Substitutions in a nanobody directed at a HAF repeat protein

The target is a HAF family extracellular repeat protein from Paraburkholderia. The site addressed by the nanobody is a surface formed mainly by strands and loops, where aromatic side chains lie among polar and acidic ones.

Target sequence: MKRANDARFPGDGGTYVFLVAILGPDSDAPVSAEAYSLGNDGQAAGTTFVNYEGQSWPVGAQWLNGALTSTLPPPNHTTFWGIKDGLVAVGSMTTNNYTTESAIVVDTGSVTDLSALVGPNSWAADVNDQGLVCGGSTNGEGFLYSVPANRLVTTVSTLNLAAACTL

Starting nanobody: QVQLQESGGGLVQAGGSLRLSCAASGSTSGIRRYGWYRQAPGKEREFVAGIYRRGPTFYADSVKGRFTISRDNDTVYLQMNSLKPEDTAVYYCAALLRDKGATGGPRLYWGQGTQVTVSS

Predicted complex (target, then binder):
């Protein structure tokens, strides 16, 4: 994985490379930013830091061809763990005064908190090209959620996180 | 697994200072964020301060300007100045890391806590 000053996409020969980047919005100064998922057509998603009320706040971020295109707003600490395209990304949001995590789906700028469906201390780990979201929770159960159907597909205990994310 | 061990707690008079330490051991390369939390008797555990492995720090409003979090490799510190009786609590170190590769999720790992008592 290349360092911050080599934050271009794609990597060698058309293969996208996850970057451990220290580049943030509007700055040449070192800022912690990381991409965790590559989507279609040069999309990437992860986390970056923004200035809010005099503090650095980690927020879910999306890039297109290495350029920052959007961030989720403070004050929640958010991270994208998966991305489908420029419209759909998934991840987690820190809630309850930084003590819990909630699975989130972002669709065209609209954030859905899945914790009411899948329980507290949950996360969305990935999303496929059909908009099927996989995730888990600290109770060990996996889940599948459909973005186009806007509903939970399953939370059965026989579906672990690894199996959920292969669908 | 990650293990966290706090030290540096004790009894101090109001207006005084303490420095807490937290040593992380085990599989620490995946730790994304360290934090200090506290729990006073009869109250819920609350966030105090955090530091991301990549640099940024952040604080609860009640401690801004008095407490400073810092990190040296896998040791995290909390410098607590201008202590008040309201700061009396068990202080916990916590580490946030993503378990088992890309499909695992963020999980907090907790230390056992260290008592801080601020007398008036």
């Amino acid at each position: 994985m290349k360092r911050a000053n080599d934050a271009r996409f794609p990597g060698d020969g058309g293969t996208y490379v996850f970057l451990v980047a220290i580049l943030g919005p509007d700055s040449d100064a070192p800022v912690s930013a990381e991409a965790y998922s590559l989507g279609n057509d040069g999309q990437a998603a992860g986390t970056t830091f923004v200035n809010y009320e005099g503090q650095s706040w980690p927020v879910g971020a999306q890039w297109l061809n290495g350029a920052l295109t959007s961030t989720l707003p403070p004050p929640n600490h958010t991270t994208f763990w998966g991305i489908k395209d420029g419209l759909v990304a998934v991840g987690s949001m820190t809630t309850n005064n930084y003590t819990t995590e909630s699975a989130i789906v972002v669709d065209t700028g609209s954030v859905t908190d899945l914790s009411a469906l899948v329980g507290p201390n949950s996360w969305a780990a990935d999303v496929n090209d059909q908009g099927l979201v996989c995730g888990g929770s600290t109770n060990g159960e996996g889940f599948l959620y459909s973005v186009p159907a806007n509903r939970l597909v399953t939370t059965v205990s026989t579906l672990n996180l690894a199996a959920a994310c292969t669908l | 697994q990650v293990q966290l061990q706090e030290s540096g707690g004790g009894l101090v008079q109001a207006g005084g200072s303490l420095r807490l330490s937290c040593a992380a051991s085990g599989s620490t390369s995946g730790i994304r964020r360290y934090g200090w939390y506290r729990q006073a008797p009869g109250k819920e555990r609350e966030f105090v301060a955090g530091i991301y492995r990549r640099g940024p720090t952040f604080y609860a409003d009640s401690v801004k300007g008095r407490f400073t979090i810092s990190r040296d490799n896998d040791t995290v510190y909390l410098q607590m100045n201008s202590l008040k009786p309201e700061d009396t609590a068990v202080y916990y170190c916590a580490a946030l890391l993503r378990d088992k590769g890309a499909t695992g999720g963020p999980r907090l790992y907790w230390g056992q806590g260290t008592q801080v008592t601020v007398s008036s």

All structures and effects described here are computed predictions, and binding has not been measured. Residues are numbered sequentially along each chain, without an antibody scheme.

Initially, the binder's CDR2 lies against target E34, F49 and H77, CDR1 reaches T47 and T79, and CDR3 covers W81 and W123. Each step modifies the parent, meaning the best design so far.

The first step combines F58→G and Y59→T in CDR2 with G105→L in CDR3, and is strongly disfavored by the calculation. In the parent, F58 rests against target H77 and Y98, while Y59 and G105 only graze Q55 and W123, respectively. The variant cannot be placed reliably, so no single substitution can be blamed. The parent is retained.

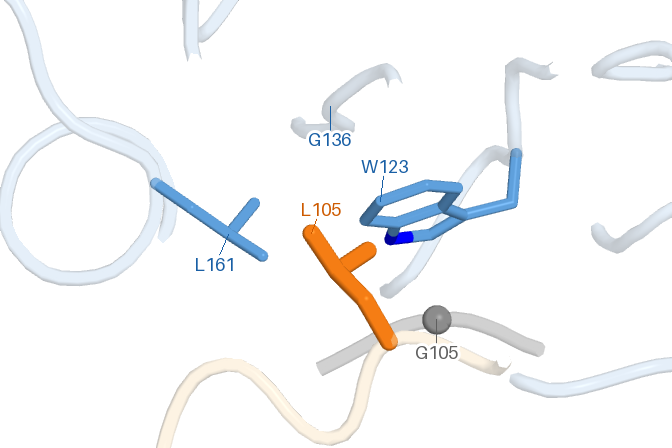
G105→L overlaid on the parent's pose, with the old residue in gray, the new in orange, and target W123, G136 and L161 in blue. Each close-up shows one of several predicted models, with close polar atoms joined by dashes; the description keeps to bonds found in a majority of the models.

The next step makes R32→Y in CDR1, R54→S in CDR2 and L96→D in CDR3, and predicted affinity rises. Binder position 32 exchanges hydrogen bonds to target T47 and T79 for aromatic packing against W81. At position 54, a salt bridge to target E34 gives way to hydrogen bonds from the serine's backbone and hydroxyl. D96 has no stable partner. The individual contributions are unresolved, and all three are carried forward.

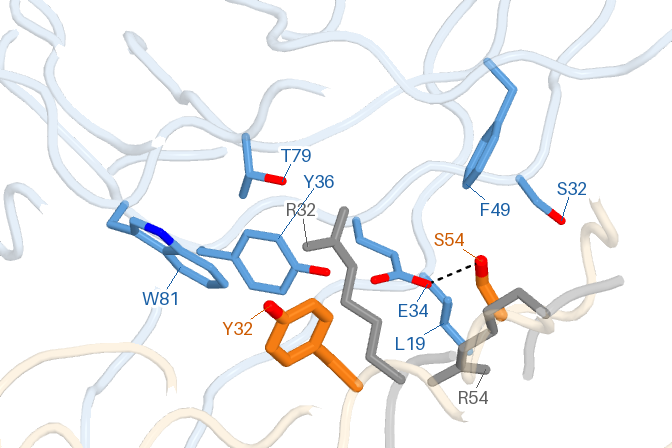
R54→S and R32→Y, with target residues including E34, Y36, T79 and W81.

R98→H, in CDR3, leaves predicted affinity essentially unchanged. Histidine lies against target W81 as arginine does, suggesting that either flat group serves beside the indole ring. The parent keeps arginine.

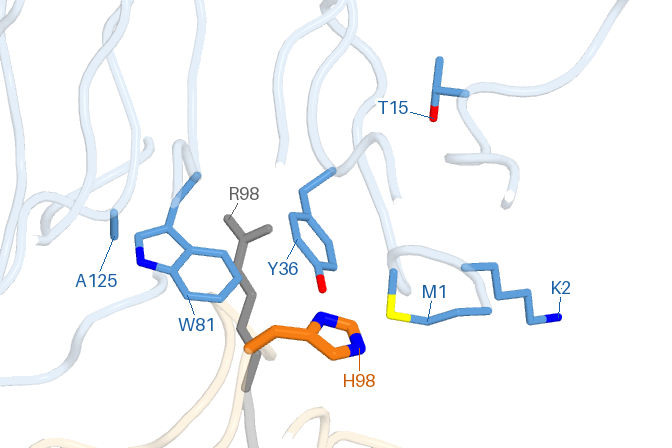
R98→H near target T15, Y36, W81 and A125.

For Y59→N in CDR2, the predicted effect is neutral. This residue now hydrogen-bonds to target Q55 through its backbone, an interaction that survives the change of side chain. Tyrosine stays.

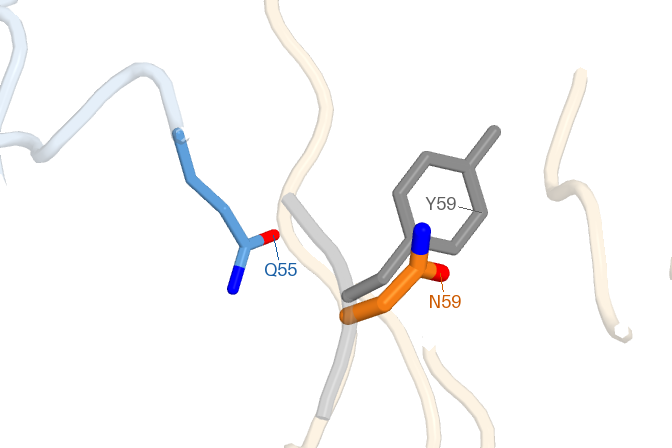
Y59→N beside target Q55.

Together, G30→Y in CDR1, P56→F in CDR2 and P106→R in CDR3 are expected to reduce affinity greatly. Binder positions 30 and 106 lack stable contacts in both parent and variant. P56 sits against target S32 and F49, whereas phenylalanine meets F49 and S56. The binder shifts, S54 loses a hydrogen bond to target E34, F58 leaves Q55 and W57, and binder D96 approaches the similarly charged E101. Bulk at position 56 is a plausible cause, although this step does not isolate it. The set is discarded.

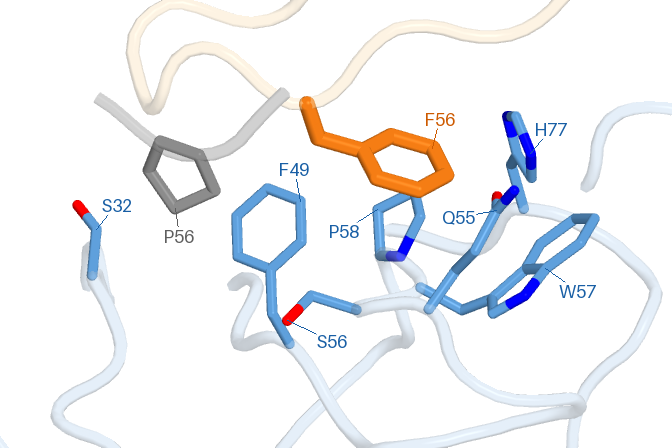
P56→F among target S32, F49, Q55, S56 and W57.

With Y52→L in CDR2 and K100→Y and P106→Y in CDR3, predicted affinity falls sharply. Of the original residues, only Y52 steadily engages the target, at F49 and P58. Losing its ring may matter, but the variant has no dependable modelled placement against which to check this. The parent stands.

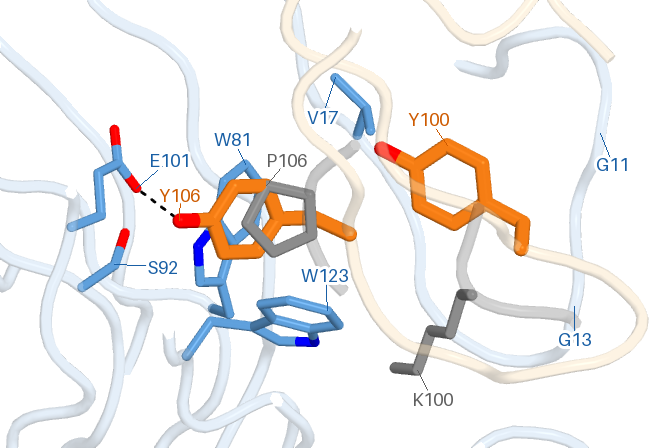
K100→Y and P106→Y, with target residues including G13, W81, E101 and W123.

The calculation is indifferent to R98→N in CDR3. Asparagine maintains the contact with target W81. Binder K100 gains a hydrogen bond to the W81 backbone while framework Y37 loses its bond to the backbone of target Y98, changes that may offset each other. The substitution is not adopted.

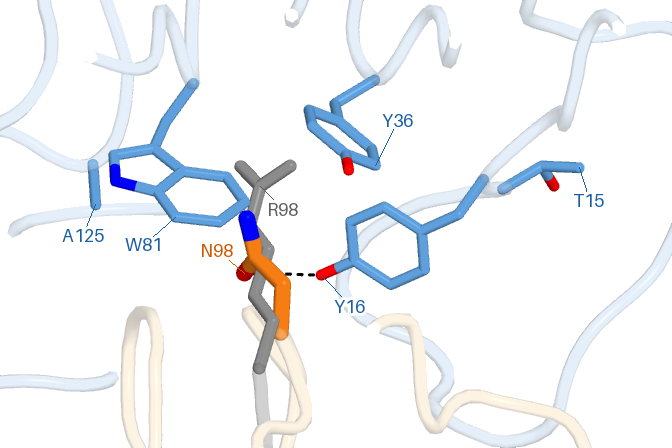
R98→N near target T15, Y16, Y36, W81 and A125.

R98→F, at the same position, is favored by the calculation. Phenylalanine extends the packing from target W81 to W123 and A125, and its backbone hydrogen-bonds to T15. The binder repositions, bringing R33 against target Y98 and K100 to the W81 backbone, while Y37 releases target Y98 and T99. A large nonpolar ring appears to fill this tryptophan-lined patch better than arginine, histidine or asparagine. This variant becomes the parent.

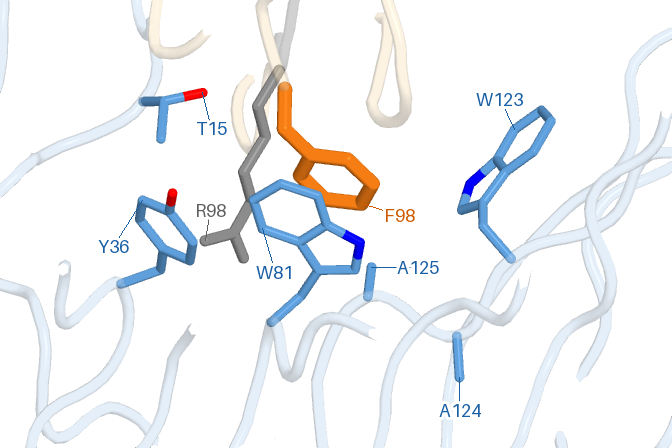
R98→F with target T15, W81, W123 and A125.

The predicted effect of F58→P in CDR2 is negative. Phenylalanine spans target Q55, W57 and H77, while proline contacts W57 and target P58. The binder moves, and although R33 gains a salt bridge to target E101 and Y37 recovers its earlier contacts, F98 withdraws from W123 and A125. A change in one loop thus seems to disturb packing in another. F58 is retained.

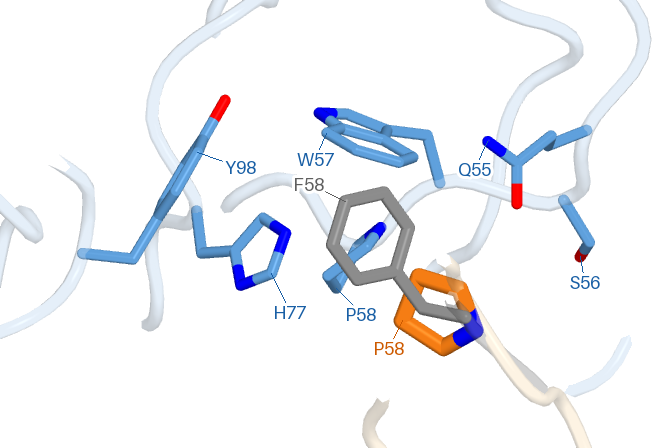
F58→P beside target Q55, W57, P58 and H77.

T103→V, in CDR3, is expected to reduce affinity. The substitution replaces a hydroxyl with a methyl group, and both residues merely brush target L161. Binder K100 loses its packing against W81, but the local contacts do not explain the result. Threonine stays.

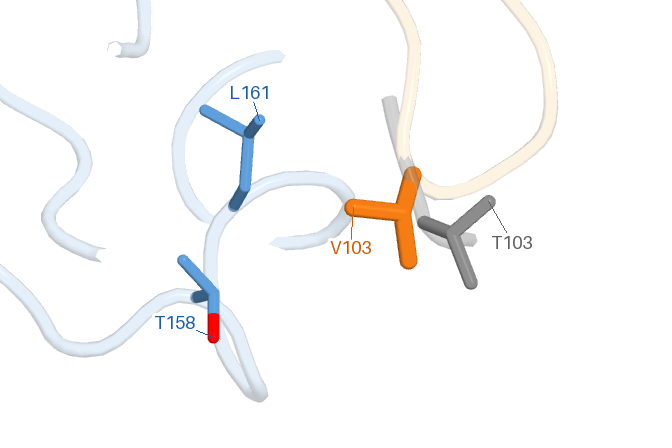
T103→V near target T158 and L161.

After R53→N in CDR2, predicted affinity is about the same. The arginine's backbone hydrogen bond to target E34 dwindles to a marginal contact, so neither that bond nor the positive charge appears essential. The parent is unchanged.

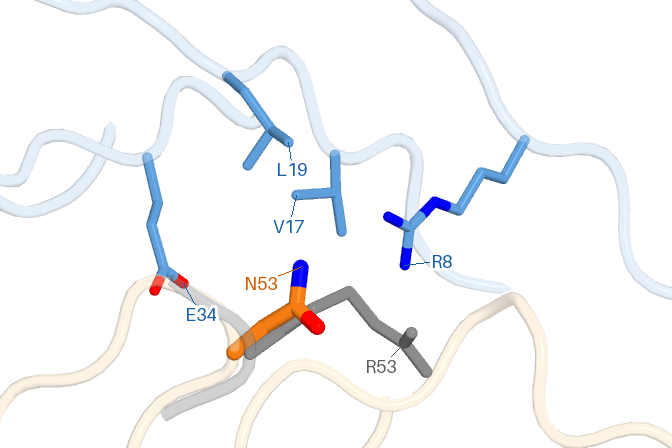
R53→N with target R8, V17, L19 and E34.

P56→L, in CDR2, has a strongly negative predicted effect. Leucine keeps contact with target F49 but loses S32, and the binder is displaced. S54 loses a hydrogen bond to target E34, and F58 leaves Q55 and W57. New contacts, including a salt bridge from binder K100 to D126, do not compensate. The same CDR2 losses accompany the variant containing P56→F, suggesting that compact, rigid proline holds the loop in register. Proline is kept.

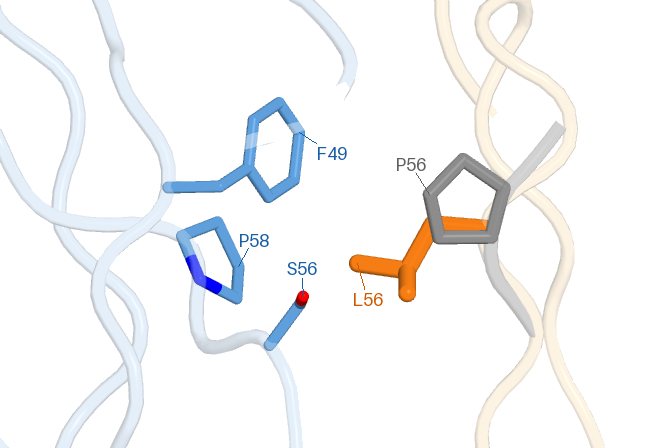
P56→L with target F49, S56 and P58, the parent overlaid on the variant's pose.

F58→G is disfavored by the calculation. Without a side chain, this CDR2 position no longer engages target Q55, W57 or H77. Binder Y59 and K64 also lose hydrogen bonds to Q55 and E53, respectively, and a new bond from the S54 backbone to target S32 is apparently insufficient to make up for this. The variant is set aside.

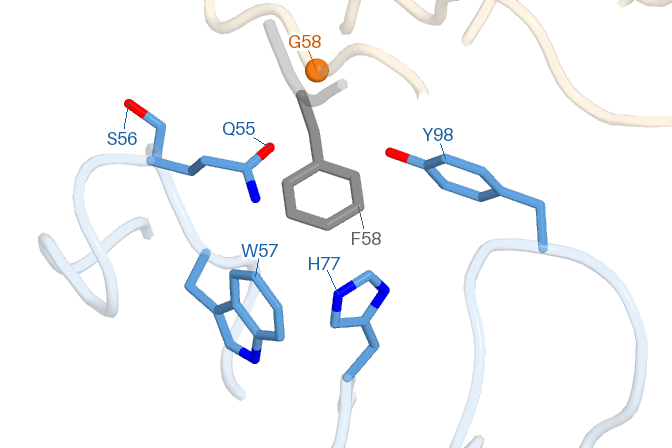
F58→G near target Q55, W57, H77 and Y98.

With F58→Y, predicted affinity falls. Tyrosine retains target H77 but loses Q55 and W57. Elsewhere, binder S54 gains a backbone bond to S32, and K100 stops packing against W81. An aromatic ring alone is evidently not enough, and the added hydroxyl may prevent it from seating as before. The parent keeps phenylalanine.

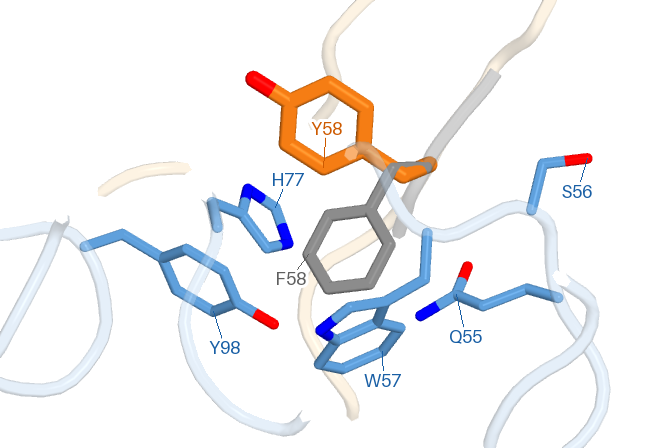
F58→Y near target Q55, W57, H77 and Y98.

G104→R, in CDR3, is expected to enhance affinity. Glycine only skims target W123 and L161. Arginine forms a salt bridge with D126, lies along the helical residues L161, A162 and C165, and hydrogen-bonds to W123 through its backbone. Its aliphatic stem and charged tip seem well matched to a nonpolar surface adjoining a carboxylate. Although binder K100 loses packing against W81, the variant becomes the parent.

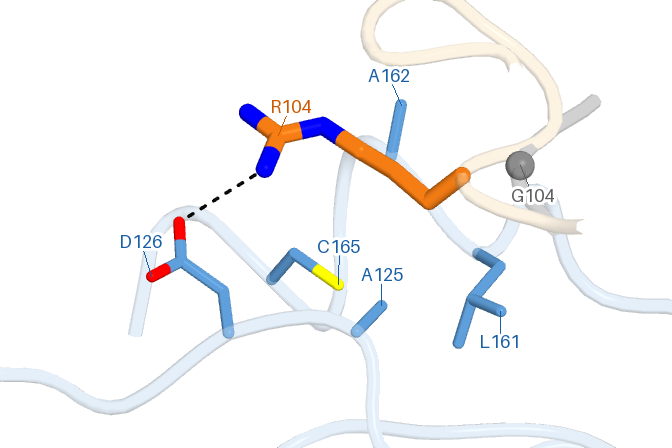
G104→R with target A125, D126, L161, A162 and C165.

For F98→Y in CDR3, the predicted effect is negative. Tyrosine stays against target W81 and hydrogen-bonds to the A125 backbone, but gives up packing with W123 and A125 and the backbone-to-backbone bond to T15. Binder K100 also loses its bond to W81. Satisfying the hydroxyl probably draws the ring out of its nonpolar seat. F98 is retained.

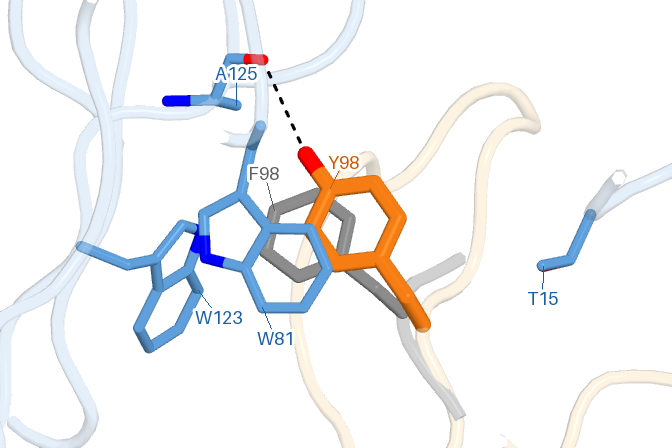
F98→Y among target T15, W81, W123 and A125.

F58→P, now made in the parent carrying R104, is disfavored by the calculation. Proline touches target W57, P58 and H77, but misses Q55 and N96, which phenylalanine reaches. Binder R33 trades its contacts with target Y98 for a salt bridge to E101, and binder D61 comes close to acidic E53. Reduced reach and charge repulsion may both contribute. The parent stands.

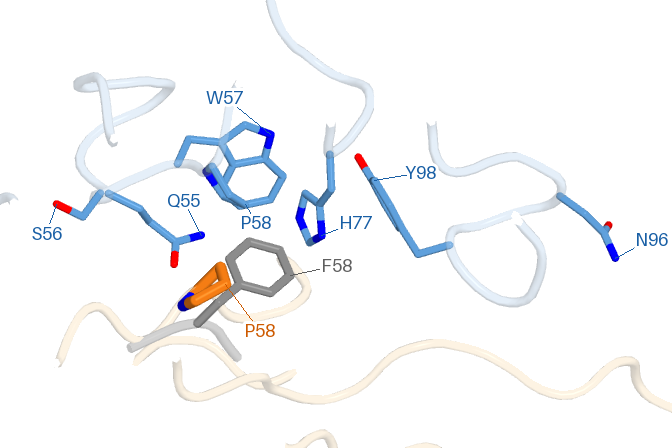
F58→P with target Q55, W57, P58, H77 and N96.

With Y32→S in CDR1, predicted affinity falls steeply. Tyrosine bridges target Y36 and W81, whereas serine reaches only Y36, and binder R104 also slips from A162. This single substitution supports the inference that a large ring against W81 is important here. Tyrosine is kept.

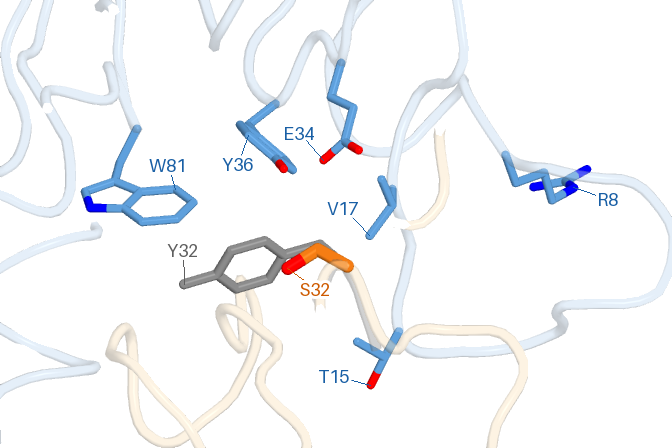
Y32→S near target T15, E34, Y36 and W81.

The best design overall carries R32→Y, R54→S, L96→D, R98→F and G104→R. It is strongly favored over the starting nanobody by the calculation, and its interface is modelled with confidence.

Final nanobody: QVQLQESGGGLVQAGGSLRLSCAASGSTSGIYRYGWYRQAPGKEREFVAGIYRSGPTFYADSVKGRFTISRDNDTVYLQMNSLKPEDTAVYYCAADLFDKGATRGPRLYWGQGTQVTVSS

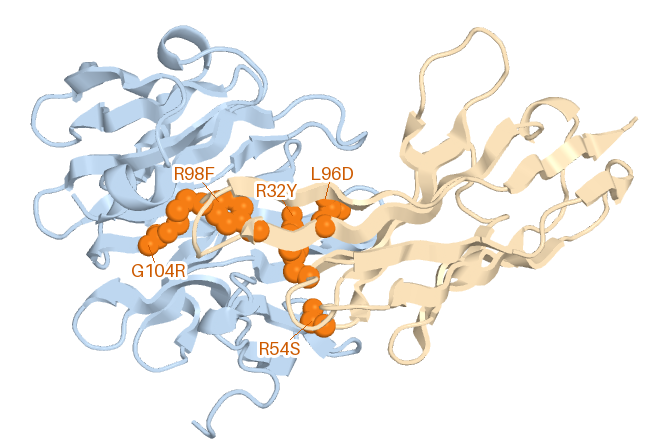
The final complex, with the target in pale blue, the binder in pale orange and the side chains that differ from the start as orange spheres.

For this target, the predictions favor a binder that brings aromatic rings to W81: tyrosine at binder position 32, which also reaches target Y36, and phenylalanine at 98, which also covers W123 and A125. They favor arginine at 104, pairing with target D126 while lying along the nearby helix. In CDR2, they favor proline at 56 against target S32 and F49, and phenylalanine at 58 across Q55, W57, H77 and N96. Binder Y52 against F49 and S54 bonded to E34 complete this surface, although neither is tested alone.

Binder positions 53 and 59, which hydrogen-bond through their backbones, tolerate asparagine without predicted gain. The predictions argue against a bulkier residue at 56, removal of the ring at 32 or 58, an added hydroxyl at 58 or 98, and valine at 103. In these models, a new hydrogen bond or salt bridge does not repay the loss of packing by either phenylalanine.